# Side-chain changes in a minibinder against a putative pre-16S rRNA nuclease

The target was a putative pre-16S rRNA nuclease from bacteria. Its site combined a strand and adjoining loop with neighbouring helices, presenting hydrophobic patches bordered by charged residues.

Target sequence: MGRALAIDYGRKRCGVAVTDPARIIASPLLTVPSGELEAFLREYIPQENVTDVIIGYPVTMNNLPSESVKYIDPFIARFRKIFPEIPLHLADERFTSQMALQTMIEGGVSKSGRRDKGMADRISASIILQSWLTGRENKNRN

Starting binder, 66 residues: MTERERQYARAFNRLLKEFKKTTDPERKVTILLKMSGAAHLLGYSNEETRDIIRAVVKGKELPFKE

Modelled complex:
């Protein structure tokens, strides 16, 4: 079983999280400038045997795309062209920022440290990835 | 308990030991995220997982032993 990788895609920065090869644990990996994300994926995906990719997709309560999709949709189209064999899953990210902040507080990150947007981005990516793993595990139990 | 669930439980216990040794806040956040994920994969609810994580952070006895 290959790794799963999640992306919290932003205009300027993307948070990245990955699982171990057995998909037991999701963890934050790094934050990259959005313009460097494709180059990172082209190297990382084959090197680390990534076989599923998840991207946070900002939707409204009525399942309509938000304003930020202007820069996410082109990336999605490009990803599917570059990696046609790798499933790209869209995940609801409406609450990941709140969860990332709460986790940083619980871990003892100072108020000034919580302003680190890069850290918040990779934590959000990890939350997206873990939610996806949990959803798959719950389906297997039913 | 399935082999997958045993793997999740072992991961949780390893992470707990690591959390107790770690002083860096960013590393602590990473460990807490991993522990929360393992608890959810073991089938604990969101509320139960919050209680577990709260106990870990405060250094208290865990409410749901596995």
């Amino acid at each position: 079983m290959g790794r799963a990788l999640a992306i919290d895609y932003g205009r300027k920065r993307c948070g990245v999280a990955v699982t171990d090869p057995a998909r037991i644990i999701a963890s934050p990996l790094l934050t990259v400038p959005s313009g460097e994300l494709e180059a990172f994926l082209r190297e990382y995906i084959p090197q680390e045997n990534v076989t599923d990719v998840i991207i946070g997709y900002p939707v409204t309560m009525n399942n309509l795309p938000s304003e930020s999709v202007k820069y996410i949709d082109p990336f999605i189209a490009r990803f599917r062209k570059i990696f046609p064999e790798i499933p790209l899953h869209l995940a609801d990210e409406r609450f990941t920022s709140q969860m990332a902040l709460q986790t940083m507080i619980e871990g003892g990150v100072s108020k000034s440290g919580r302003r680190d947007k890069g850290m918040a981005d990779r934590i959000s990516a990890s939350i997206i990835l873990q939610s996806w793993l949990t959803g798959r595990e719950n389906k297997n139990r039913n | 308990m399935t082999e997958r669930e045993r793997q999740y439980a072992r991961a949780f216990n390893r992470l707990l030991k690591e959390f107790k040794k770690t002083t860096d806040p960013e590393r602590k956040v990473t460990i807490l995220l991993k522990m929360s994920g393992a608890a959810h994969l073991l089938g604990y609810s969101n509320e139960e997982t919050r209680d577990i994580i709260r106990a870990v952070v405060k250094g208290k006895e865990l409410p749901f032993k596995e």

All structures and outcomes described here were computed predictions, and none was measured in a laboratory.

Initially, binder helix 1 lay against target Ile24, Ile25 and Glu137, while helix 2 extended from target Met119 and Arg122 to Leu133 and Arg141. Each variant was made from, and compared with, the best design at that point, termed the baseline.

## 1. G37K

According to the prediction, G37K made the binder far worse at holding the target. Binder Gly37, in helix 2, had only grazed target Gln130, and with lysine no reliable binding pose emerged. The helix probably lay too close to the target to admit a long side chain. Glycine was retained.

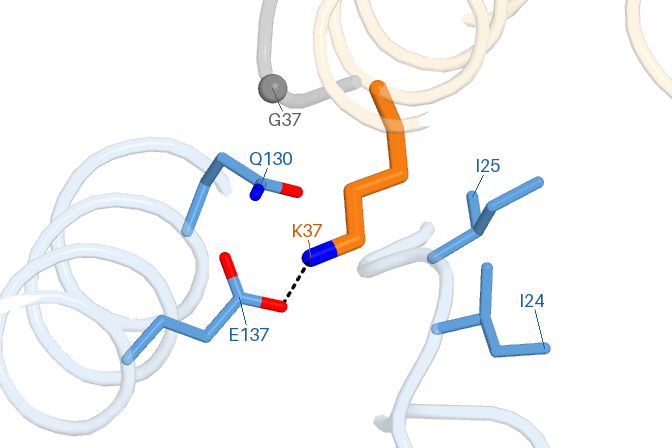
G37K, with the old residue in gray, the new in orange, and target Ile24, Ile25, Gln130 and Glu137 in blue. In every panel, a dashed line is a polar contact in that particular model; some don't hold up in repeat predictions, and the text doesn't count them.

## 2. V57D

V57D left predicted target engagement comparable to the baseline. Binder Val57, in helix 3, had brushed target Glu106, whereas aspartate made no lasting contact, and binder His40 lost its packing against target Thr134. Position 57 appeared peripheral, and the change was not kept.

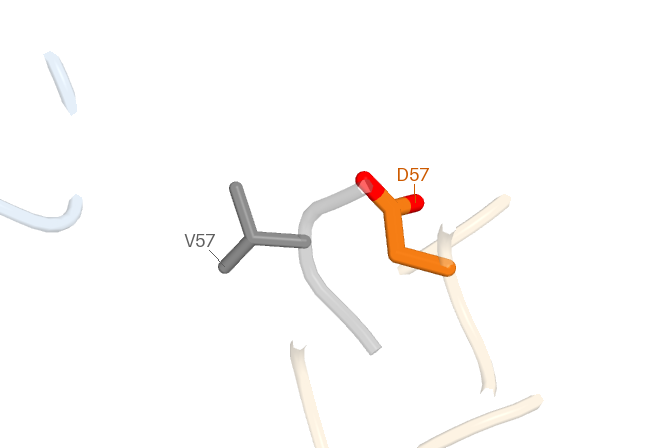
V57D, with the old binder superimposed on the new pose and no target residue near enough to draw.

## 3. Q7V, E26D and V57H

Q7V, E26D and V57H were evaluated together for their effect on binding, and the prediction was unfavorable. Binder Gln7 had rested on target Ile24, and binder Glu26 had contacted target Met119 and formed a salt bridge with Arg122; position 57 was marginal. The variant could not be placed with confidence, leaving the cause unresolved, and the baseline stood.

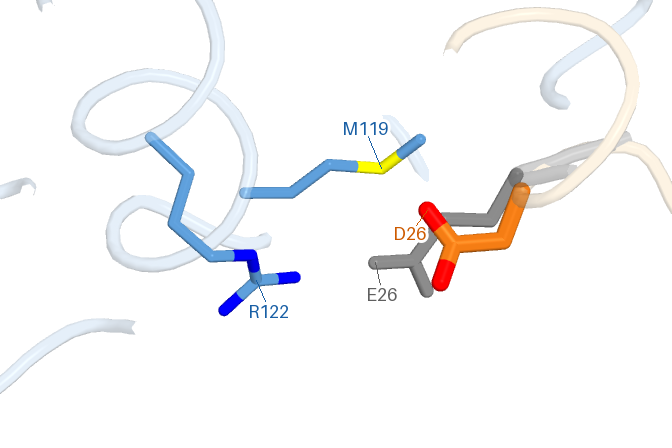
E26D beside target Met119 and Arg122.

## 4. R4L, E5W and L33M

The binder with R4L, E5W and L33M was a far weaker predicted hit than the baseline and was dropped. Binder Arg4 had skimmed the target loop, Glu5 had paired with target Arg141, and Leu33 had nestled among target Pro28, Thr103, Ile123 and Ile127. No dependable pose remained. Lost charge pairing or altered packing could have contributed, but the effects were inseparable.

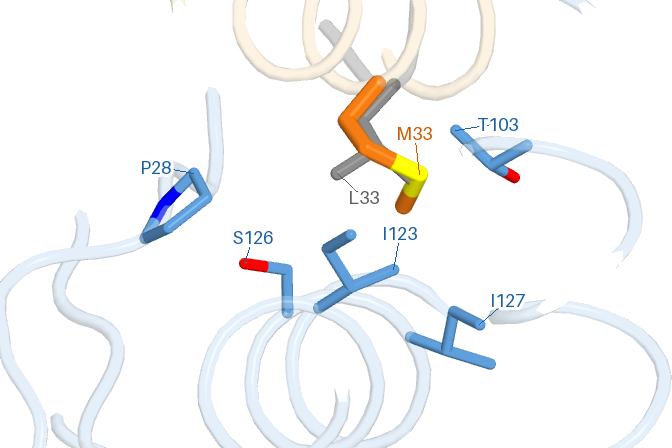
L33M among target Pro28, Thr103, Ile123, Ser126 and Ile127.

## 5. R4D, E26V and H40R

With R4D, E26V and H40R, computed binding came out weaker than for the baseline, which was retained. The changes reversed the charge at binder position 4, removed the carboxylate paired with target Arg122, and replaced the histidine lying against target Thr134. Without a well-defined pose, no single change could be blamed.

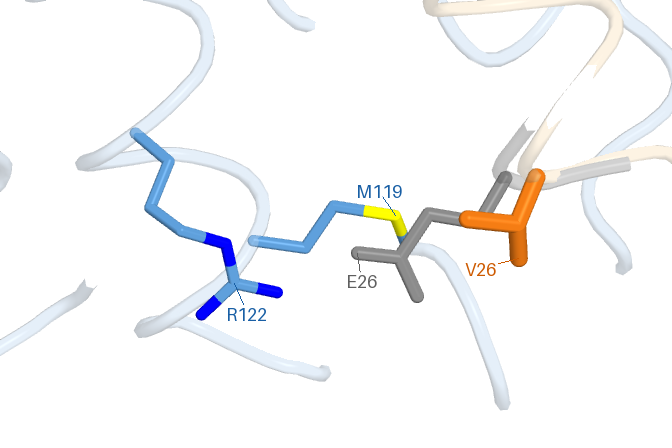
E26V near target Met119 and Arg122.

## 6. T30Y, L33V and K34M

T30Y, L33V and K34M, all in helix 2, were predicted to make the binder better at holding the target. Binder Thr30 had scarcely reached target Ser27 and Pro28, whereas Tyr30 packed against Pro28, Met119 and Ile123 and hydrogen-bonded to Arg122. Binder Val33 kept only target Thr103 of leucine's partners, and Met34 preserved lysine's contacts with target Ile25 and Ser27.

Binder Val29 gained target Val109, although neighbouring residues lost packing against target Glu106, Gly107 and Gly108. The aromatic ring plausibly covered the hydrophobic patch better, and uncharged methionine may have suited Ile25, but neither was tested alone. All three changes entered the baseline.

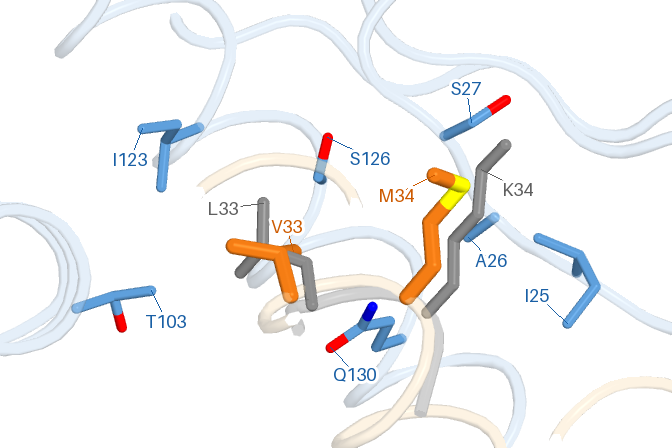
L33V and K34M with target residues including Ile25, Ser27, Thr103 and Ile123.

## 7. Y8I

Y8I improved modelled target engagement relative to the baseline and was carried forward. In helix 1, binder Ile8 kept tyrosine's contact with target Ile24 but gave up its packing and hydrogen bond with Glu137. Binder Arg4 now formed a salt bridge with that glutamate and a hydrogen bond to the target Arg23 backbone. Removing the ring probably gave arginine room to reach these partners.

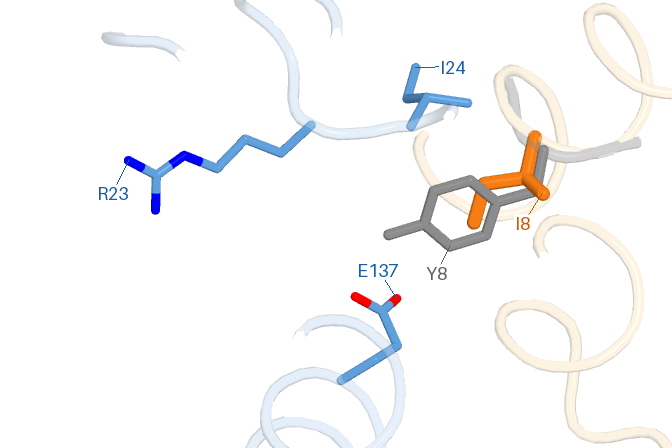
Y8I beside target Arg23, Ile24 and Glu137.

## 8. R4A, L32I and H40N

When R4A, L32I and H40N were assessed, the predicted effect on binding was strongly unfavorable. Binder Ala4 lost arginine's salt bridge with target Glu137 and its hydrogen bonds to the Ala22 and Arg23 backbone. Binder Ile32 gained packing against target Thr103 and Glu106, while Asn40 only skimmed target Gln130 and Thr134. Losing arginine was a plausible cause, although not isolated here. None of the changes was kept.

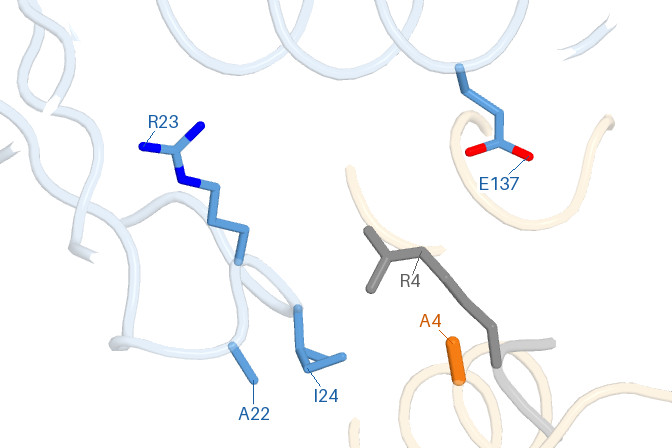
R4A with target Ala22, Arg23, Ile24 and Glu137.

## 9. F64L

The binder with F64L was a stronger predicted hit and became the baseline. Neither phenylalanine nor leucine at this binder loop position touched the target consistently, so the contacts did not explain the gain.

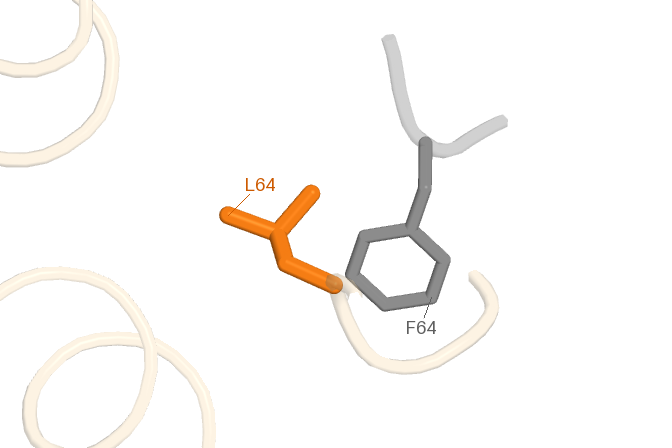
F64L, with the old binder overlaid on the new pose and no target residue within drawing range.

## 10. I8L, E26N and L32G

With I8L, E26N and L32G, predicted binding came out far weaker than for the baseline, which stood. Binder Leu8 still met target Ile24, but Asn26 exchanged the salt bridge with target Arg122 for a hydrogen bond to Ser110. The pose shifted, and binder Val29 lost target Thr103, Gly107 and Ile123, despite new contacts elsewhere. Glycine at position 32 may have loosened helix 2, although its effect was not separated.

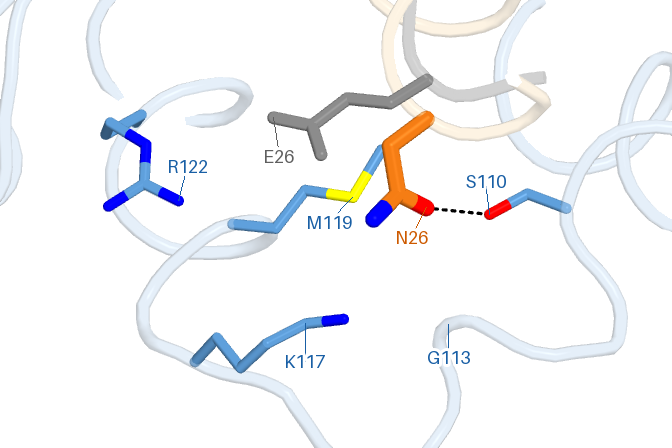
E26N with target residues including Ser110, Met119 and Arg122.

## 11. E26P

According to the prediction, E26P made the binder no better or worse at holding the target. Binder Pro26 retained contact with target Met119 without the salt bridge to Arg122, suggesting that this charge pair was dispensable. Proline is often tolerated near the start of a helix, where this residue sat. The baseline kept glutamate.

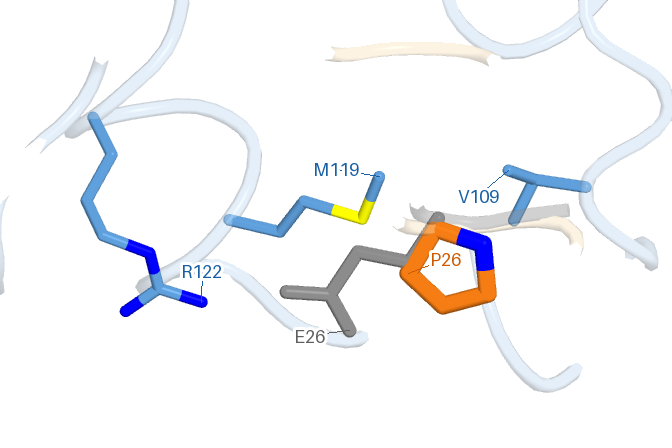
E26P near target Val109, Met119 and Arg122.

## 12. R4A

R4A alone greatly reduced computed target engagement and was rejected. Alanine could replace neither arginine's hydrogen bonds to the target Ala22 and Arg23 backbone nor its salt bridge with Glu137. Binder Gln7 and Leu41 also lost their packing against target Ile24, suggesting that Arg4 anchored this end of the interface. This change could by itself have accounted for the outcome of variant 8.

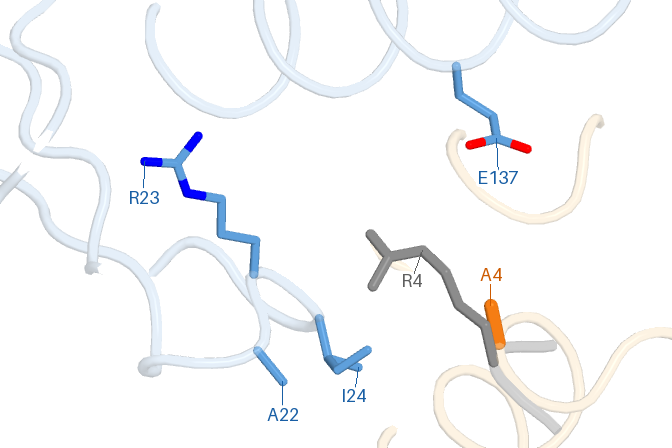
R4A beside target Ala22, Arg23, Ile24 and Glu137.

## 13. A11Q

A11Q was evaluated for its effect on binding, and the prediction was neutral. In helix 1, binder Gln11 maintained alanine's contact with target Ile25 and also reached Ile24. The position apparently had room for a longer side chain without benefiting from it, and alanine stayed.

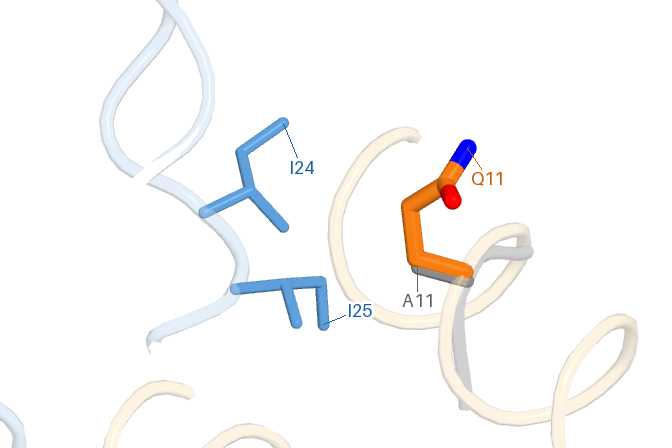
A11Q next to target Ile24 and Ile25.

## 14. A38E

The binder with A38E was a much weaker predicted hit than the baseline. Binder Ala38, in helix 2, had lightly touched target Ile25 and Gln130, and glutamate yielded no credible pose. A larger, charged group was probably hard to accommodate beside the hydrophobic isoleucine. The change was discarded.

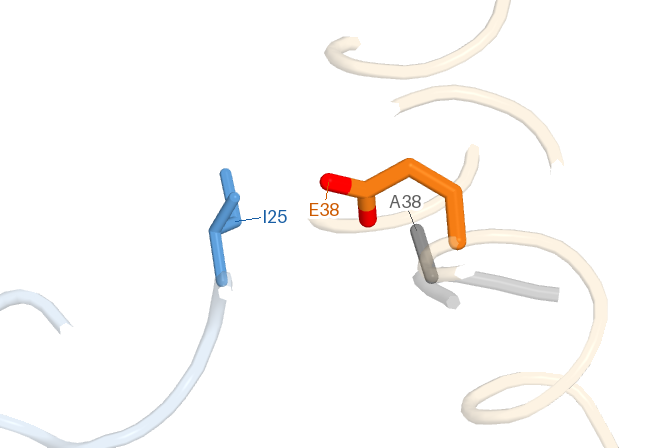
A38E beside target Ile25.

## 15. I8F, H40L and E66R

With I8F, H40L and E66R, modelled binding came out weaker, and the baseline was unchanged. Binder Phe8 lay against target Ile24 and Glu137, while binder Arg4 lost its packing with that glutamate. Binder Leu40 remained marginal, and terminal Arg66 found no stable partner. As with tyrosine, a ring at position 8 may have crowded Arg4, although the other changes could also have contributed.

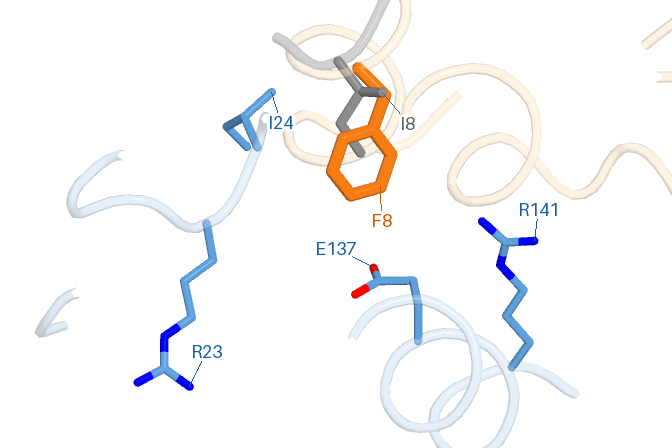
I8F with target Arg23, Ile24, Glu137 and Arg141.

## 16. R4N

R4N was predicted to make the binder far worse at holding the target. Binder Asn4 merely brushed target Ile24 and Glu137, forfeiting the salt bridge and backbone hydrogen bonds, and binder Leu41 lost packing with both residues. A short, neutral amide apparently lacked the necessary reach and charge, and arginine was retained.

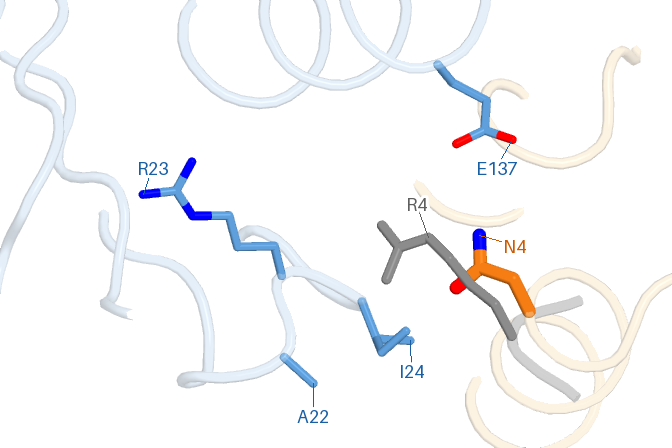
R4N near target Ala22, Arg23, Ile24 and Glu137.

## Final design and target preferences

The best design was variant 9, which carried Y8I, T30Y, L33V, K34M and F64L and was predicted to be far better than the starting binder, with a confidently modelled interface.

Final sequence: MTERERQIARAFNRLLKEFKKTTDPERKVYILVMMSGAAHLLGYSNEETRDIIRAVVKGKELPLKE

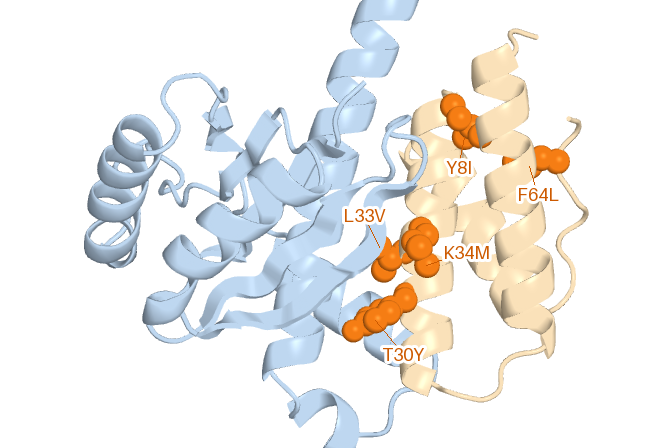
The final complex, with the target in pale blue, the binder in pale orange, and side chains differing from the start as orange spheres.

In binder helix 1, the predictions favored arginine at position 4, linking the target loop backbone to Glu137, and isoleucine rather than an aromatic ring at position 8, against target Ile24. Binder Glu5 paired with target Arg141 but was never changed alone.

In helix 2, they favored Tyr30, Val33 and Met34 as a set, covering the largely hydrophobic surface around target Ile25, Pro28, Thr103, Met119 and Ile123. Binder Val29 and Leu41 supplied further nonpolar packing but were not varied. Away from the interface, leucine was preferred to phenylalanine at position 64 for unexplained reasons.

The binder tolerated Pro26, Gln11 and Asp57 individually. The clearest things to avoid, according to the predictions, were short, uncharged replacements for Arg4 and large, charged side chains at positions 37 and 38, where glycine and alanine appeared to let helix 2 lie close to the target.